# Shaping a nanobody against a cyanobacterial conserved domain protein

The starting design is a 118-residue nanobody (VHH) set against a helical surface of a conserved domain protein from Cyanophyceae. The structures are computed, and every effect on binding described here comes from calculation rather than experiment.

Target sequence: MQYPVQFQQGIDEFNSGQFYACHDTLEAIWMEAETIEKPFYQGILQIAVAFYHLGNLNWRGGAILLGEGINRLRKFEPEHESVDVETLVDQAVEWLSLVQTTGETGLAQLMEDPPFPLPQVRQTLGESNKSEFK

Starting nanobody: QVQLQESGGGLVQAGGSLRLSCAASGTTFGIRFMGWYRQAPGKERELVAGITSDGRTVYADSVKSRFTISRDNAKNTVYLQMNSLKPEDTAVYYCAAGESPFSPDPYWGQGTQVTVSS

Predicted starting complex, target first:
């Protein structure tokens, strides 16, 4: 399957900020995935776990996982498994830069009042027709 | 806080078998995932096999059907049974432990050498 049911659950959990649940869902997929696909699932779940750790004020752990997730996902740009990987990576890069610039002592304030939204996993519509909206 | 002690490495002929052990000691609360990684000279460290506390397993494609990971939760010990060994399996094997395979700072053992001669 190009798009397993559990993957959609993981995406929904990511997008609703349930990052620990997303980690568990995508980890289960990752354990069973083909070797060529494992980095795709790992990249997404590493971004999720990064925000779990940032929310718990683990600045170093969050930054490490953001960087690793970005690095894994770049190989799947611009799109993979109906996921807009390019946009996810761009969002994660912007957040990593912000986290690094803020530093550990500023993390609590950053996470309480972020200047822009947390990353969202966007899914491409297959053969969706732009002419539907005029 | 957590020490990992590997044992069971060594030199073996191609087609032979080895059994690696890794015992975790110290503050083992929160260790859900344990696994084996390997690194050959000039190559990246790669996951060989892993097991969660609830018994789920993962294997690298190159070792499927030849290697079996198992875990004794009471002893906080993980085992890697390696059968039908090939020269390509020659590497330093590292035990790792953490909350998940994606923990930012897992605990690592010091490694045990496995050498498979043709």
């Amino acid at each position: 399957m190009q798009y397993p049911v559990q993957f959609q659950q993981g995406i929904d959990e990511f997008n609703s900020g349930q990052f620990y649940a997303c980690h568990d869902t995508l980890e289960a997929i990752w354990m069973e995935a083909e070797t060529i696909e494992k980095p795709f699932y790992q990249g997404i779940l590493q971004i999720a776990v990064a925000f779990y750790h940032l929310g718990n004020l683990n600045w170093r752990g969050g930054a490490i996982l953001l960087g690793e997730g970005i690095n894994r996902l770049r190989k799947f740009e611009p799109e993979h498994e109906s996921v807009d990987v390019e946009t996810l990576v761009d969002q994660a890069v912007e957040w990593l830069s912000l986290v690094q610039t803020t530093g550990e002592t500023g993390l609590a304030q950053l996470m309480e009042d972020p200047p822009f939204p947390l990353p969202q996993v966007r899914q491409t519509l297959g053969e969706s027709n732009k002419s539907e909206f005029k | 806080q957590v020490q990992l002690q590997e044992s069971g490495g060594g030199l073996v002929q191609a087609g032979g078998s080895l059994r690696l052990s890794c015992a975790a000691s110290g503050t083992t609360f929160g260790i859900r995932f344990m696994g084996w990684y390997r690194q050959a000279p000039g190559k990246e460290r790669e996951l060989v096999a892993g097991i969660t506390s609830d018994g789920r397993t993962v294997y690298a494609d190159s070792v499927k059907s030849r290697f079996t990971i198992s875990r004794d939760n009471a002893k906080n010990t993980v085992y890697l049974q390696m059968n039908s060994l090939k020269p390509e399996d020659t590497a330093v094997y590292y035990c790792a432990a953490g909350e998940s395979p994606f923990s930012p700072d897992p605990y690592w053992g010091q490694g045990t050498q496995v050498t498979v001669s043709s």

Numbering runs sequentially along each chain, not by an antibody scheme. In the nanobody's CDR1, R32 forms a salt bridge with target E27. F33 and CDR2's T52 rest on target M31, while L47 and V58 meet target W30, and framework D61 hydrogen-bonds to target T35. CDR3 covers much of the rest: E99 and S100 hydrogen-bond to target Y20 and H23, P101 and F102 lie against target E27 and W30, and P104 reaches target H53, G61 and L65.

Each step mutates the working design, the best so far, and is compared with it. All mutations are in the nanobody.

## Step 1

Q: What does E99→Q do in CDR3?

A: Predicted affinity falls sharply. E99 lies against target Y20 and hydrogen-bonds to it, whereas the variant cannot be placed reliably. Glutamine keeps the size but drops the charge, which may matter in this starting arrangement.

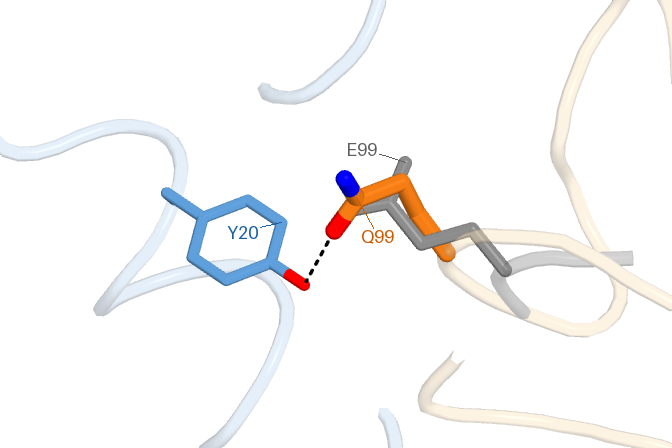
E99→Q beside target Y20, with the old side chain gray, the new one orange and target residues blue. Throughout, dashed lines are the polar contacts of just the one model drawn; the text follows the consensus of the predictions, so the two can differ.

## Step 2

Q: How does R56→Y fare in CDR2?

A: It ranks far worse. R56 only grazes target A28 and M31, yet with tyrosine the model finds no dependable binding position. Such light contacts do not explain the loss.

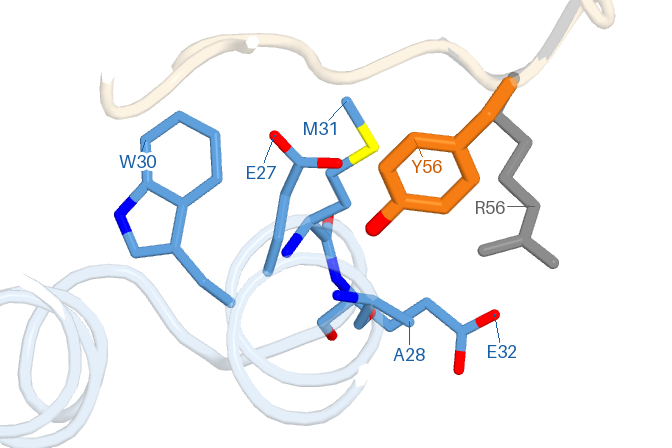
R56→Y laid onto the earlier pose, near target A28, M31 and E32.

## Step 3

Q: What follows from P104→T in CDR3?

A: A large predicted loss. Proline sits against target H53, G61 and L65, and the variant's placement is uncertain. Threonine's hydroxyl may be a poor match for this largely nonpolar patch.

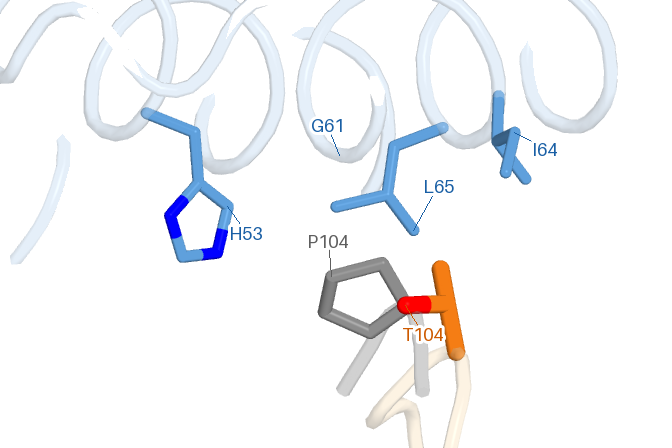
P104→T with target H53, G61, I64 and L65.

## Step 4

Q: What happens with T57→A in CDR2?

A: The mutation is computed to be unfavorable. Threonine brushes target M31, while alanine keeps no consistent contact. The branched side chain might help support the loop.

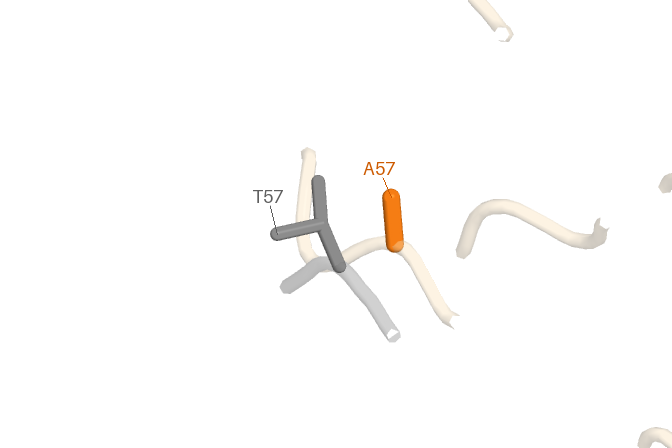
T57→A, with no target residue close enough to be drawn.

## Step 5

Q: How do T52→R, R56→Y and T57→I work together in CDR2?

A: Together they rank far worse. T52 rests on target M31, with R56 and T57 at the fringe of the interface; the variant has no trustworthy pose. The loss cannot be assigned to one mutation, although R56→Y alone also fares badly.

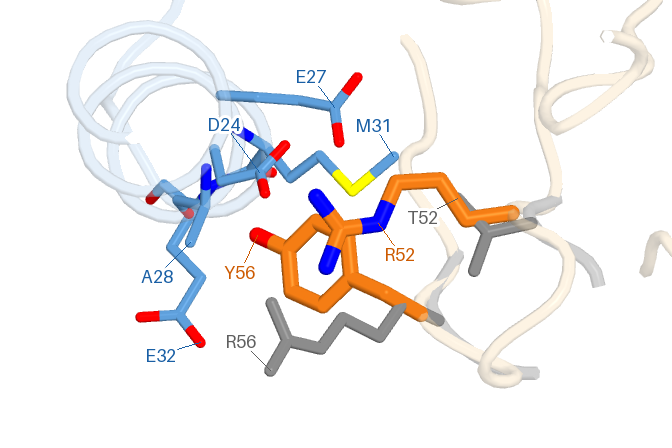
R56→Y and T52→R laid onto the earlier pose, near target D24, E27 and M31.

## Step 6

Q: What is the effect of V58→E in CDR2?

A: Predicted affinity drops steeply. Valine lies against target W30, and with glutamate the complex is no longer modelled with confidence. A longer, charged side chain probably suits that aromatic surface poorly.

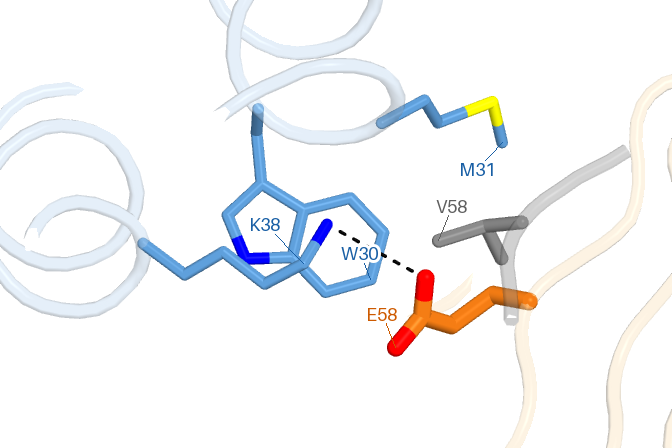
V58→E near target W30, M31 and K38.

## Step 7

Q: What comes of F33→L in CDR1 with P101→D and F102→S in CDR3?

A: The set is computed to be strongly unfavorable. The original residues cover target M31, E27, W30, Q42 and L45, while the variant finds no reliable placement. Losing two aromatic rings and putting an acid near target E27 could each contribute.

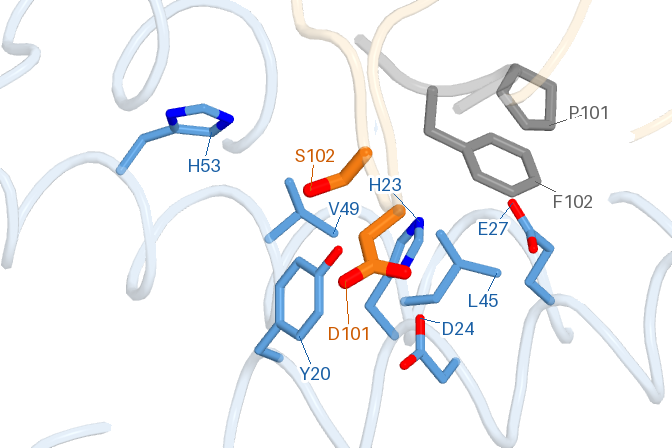
F102→S and P101→D laid onto the earlier pose, near target H23, E27 and L45.

## Step 8

Q: How does V58→Y compare?

A: It ranks worse. Valine's contact with target W30 gives way to an uncertain pose. As with glutamate, the replacement may be too long for the space.

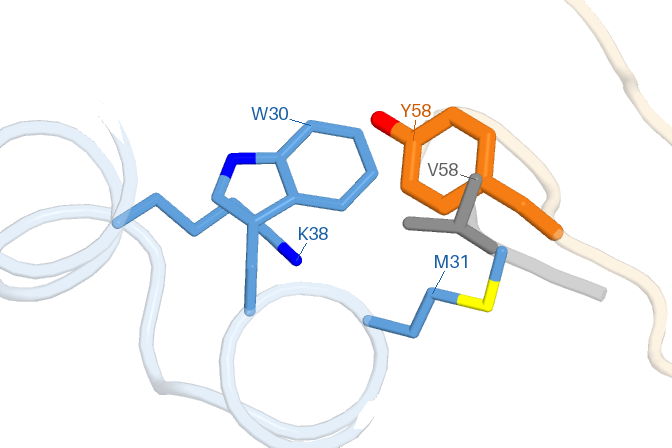
V58→Y near target W30, M31 and K38.

## Step 9

Q: What about F33→W, S100→T and F102→V together?

A: The result is a large predicted loss, with no dependable pose. At stake are F33's contact with target M31, S100's hydrogen bond to target H23 and F102's broad footprint. Valine may be too small to replace that ring, but the effects cannot be separated. The working design is still the starting sequence.

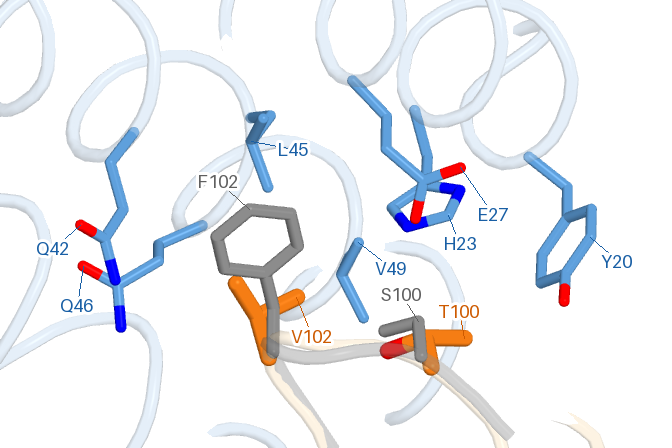
F102→V and S100→T near target H23, Q42 and L45.

## Step 10

Q: What do T52→R and T57→I in CDR2 do alongside P101→A in CDR3?

A: Predicted affinity rises, and all three mutations enter the working design. Where threonine met only target M31, R52 also touches A28, forms salt bridges with D24 and E27, and hydrogen-bonds to D24's backbone. I57 still just skims M31. A101 stays against target W30 and makes a backbone hydrogen bond to E27, plausibly using the amide hydrogen that proline lacks.

Other contacts shift too. Nanobody R32 trades target E27 for D24 and hydrogen-bonds to Y20, and R56 pairs with target E32. E99 loses its hydrogen bond to target Y20, and F102 leaves target E27. This step alone cannot apportion the credit.

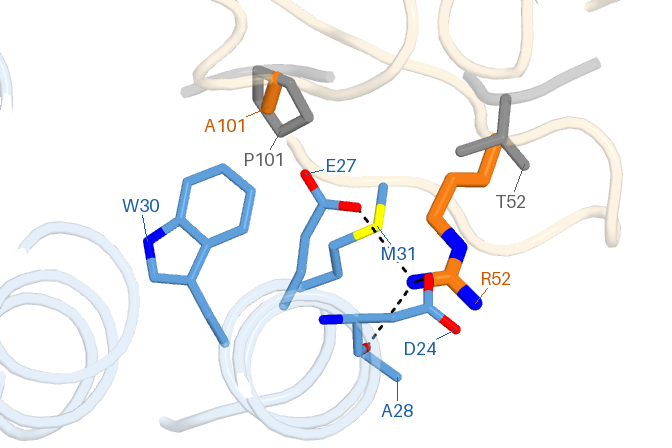
T52→R and P101→A with target D24, E27, A28, W30 and M31.

## Step 11

Q: How does V58→L fare in the new working design?

A: It ranks far worse. Both valine and leucine lie against target W30 and M31, so the contacts offer no explanation. With glutamate and tyrosine also losing, the position seems to prefer valine's compact shape.

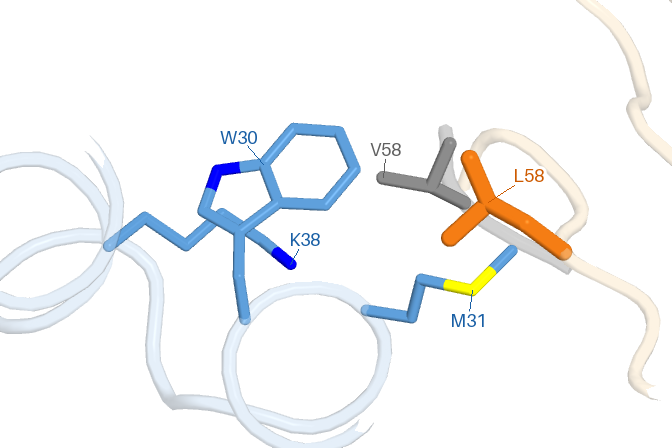
V58→L near target W30, M31 and K38.

## Step 12

Q: What does R56→Y do in this background?

A: It brings a predicted gain and is carried forward. Tyrosine gives up arginine's salt bridge with target E32 but lies across A28, M31 and E32. Nanobody R32 also loses its hydrogen bond to target Y20.

The contrast with step 2 suggests that the ring helps only once the surrounding interface has rearranged. This design also differs from the step 5 variant solely by P101→A, so alanine matters in this combination.

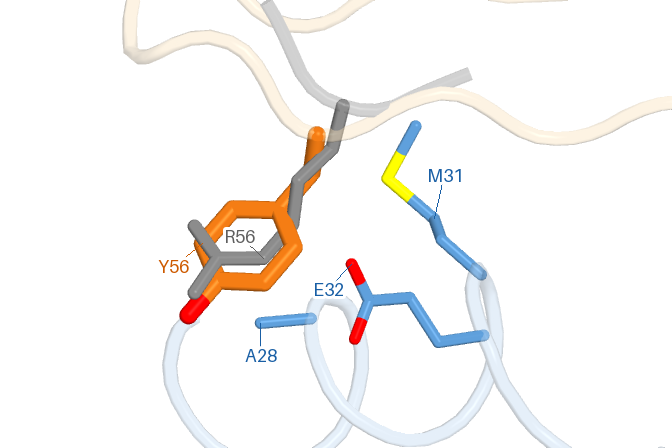
R56→Y against target A28, M31 and E32.

## Step 13

Q: What is the result of G50→N in CDR2?

A: It is computed to be highly unfavorable. Glycine makes only glancing contact with target M31, and the asparagine variant cannot be positioned with confidence. There may be little room for a side chain here.

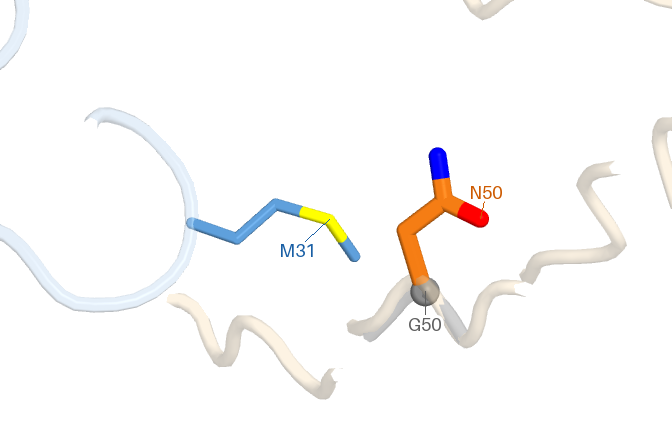
G50→N laid onto the earlier pose, beside target M31.

## Step 14

Q: What does Y56→F change?

A: Predicted affinity is essentially unchanged, and the working design keeps tyrosine. Phenylalanine covers the same target residues, A28, M31 and E32, suggesting that the ring matters more than the hydroxyl.

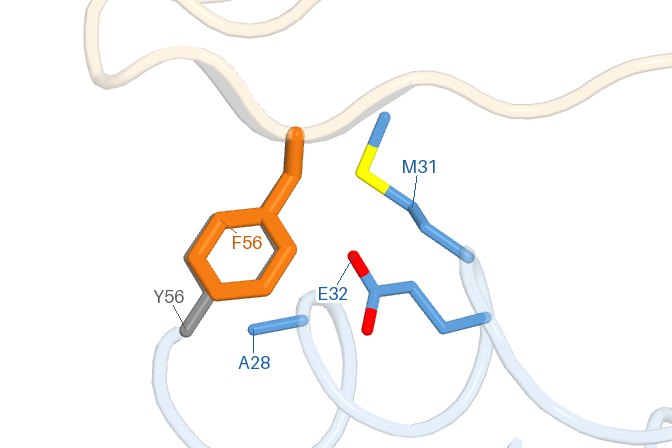
Y56→F against target A28, M31 and E32.

## Step 15

Q: What happens on reverting with R52→T?

A: Predicted affinity falls a long way, and the pose becomes unreliable. Threonine has neither the reach nor the charge for arginine's salt bridges with target D24 and E27. This single reversal shows how much the working design depends on R52.

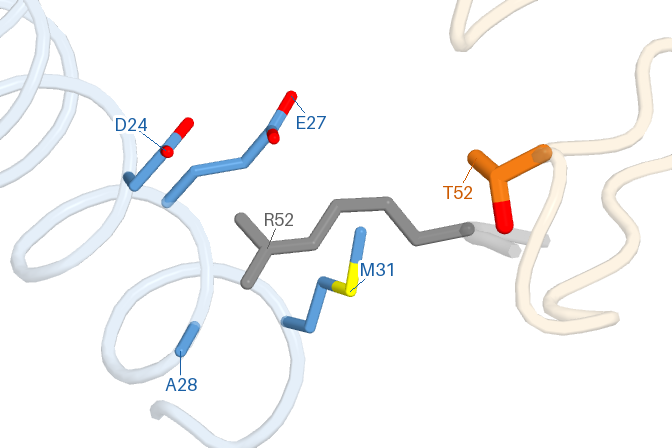
R52→T near target D24, E27, A28 and M31.

## Step 16

Q: How does P104→V fare in CDR3?

A: It ranks better and joins the working design. Valine keeps proline's contacts with target G61 and L65 and exchanges H53 for I64, while neighboring nanobody D105 gains a salt bridge with target R60. Valine resembles the threonine of step 3 but is wholly nonpolar, which may suit this patch, though the backgrounds also differ.

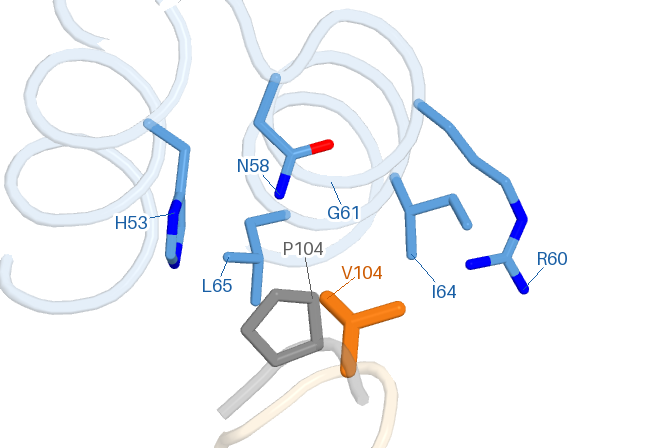
P104→V near target H53, R60, G61, I64 and L65.

## What this target wants from a binder

The best design overall carries T52→R, R56→Y, T57→I, P101→A and P104→V. It ranks far better than the start, and its interface is predicted with confidence.

Final nanobody: QVQLQESGGGLVQAGGSLRLSCAASGTTFGIRFMGWYRQAPGKERELVAGIRSDGYIVYADSVKSRFTISRDNAKNTVYLQMNSLKPEDTAVYYCAAGESAFSVDPYWGQGTQVTVSS

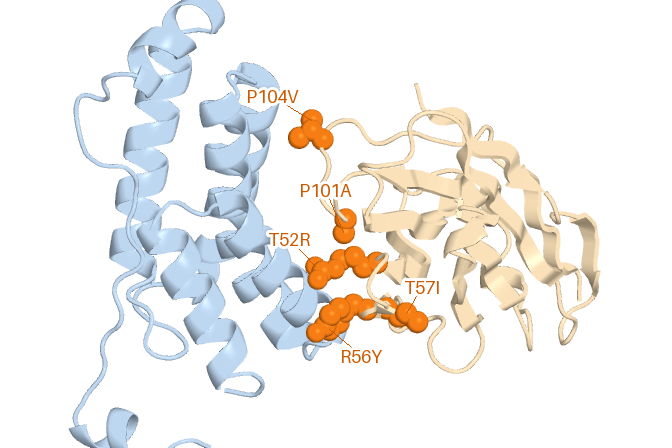
The final complex, with the target pale blue, the nanobody pale orange and side chains that differ from the start as orange spheres.

The predictions favor positive charge facing target D24 and E27, supplied by nanobody R32 and especially R52. They pair this with alanine at 101, whose backbone bonds to target E27. With those in place, either aromatic ring tried at 56 suits target A28, M31 and E32.

Around target W30 and M31, the favored design keeps nonpolar F33, L47 and V58, with F102 extending to target Q42, L45 and Q46. Valine at 104 meets target G61, I64 and L65. Polar links from nanobody D61, S100 and D105 to target T35, H23 and R60 complete the interface, though none is tested alone.

The predictions argue against longer side chains at 58, asparagine at 50 and a return to threonine at 52. In the starting background they also disfavor alanine at 57, glutamine at 99, threonine at 104 and both combinations that replace F33 and F102. As position 56 shows, a mutation's predicted value can reverse when the surrounding residues change.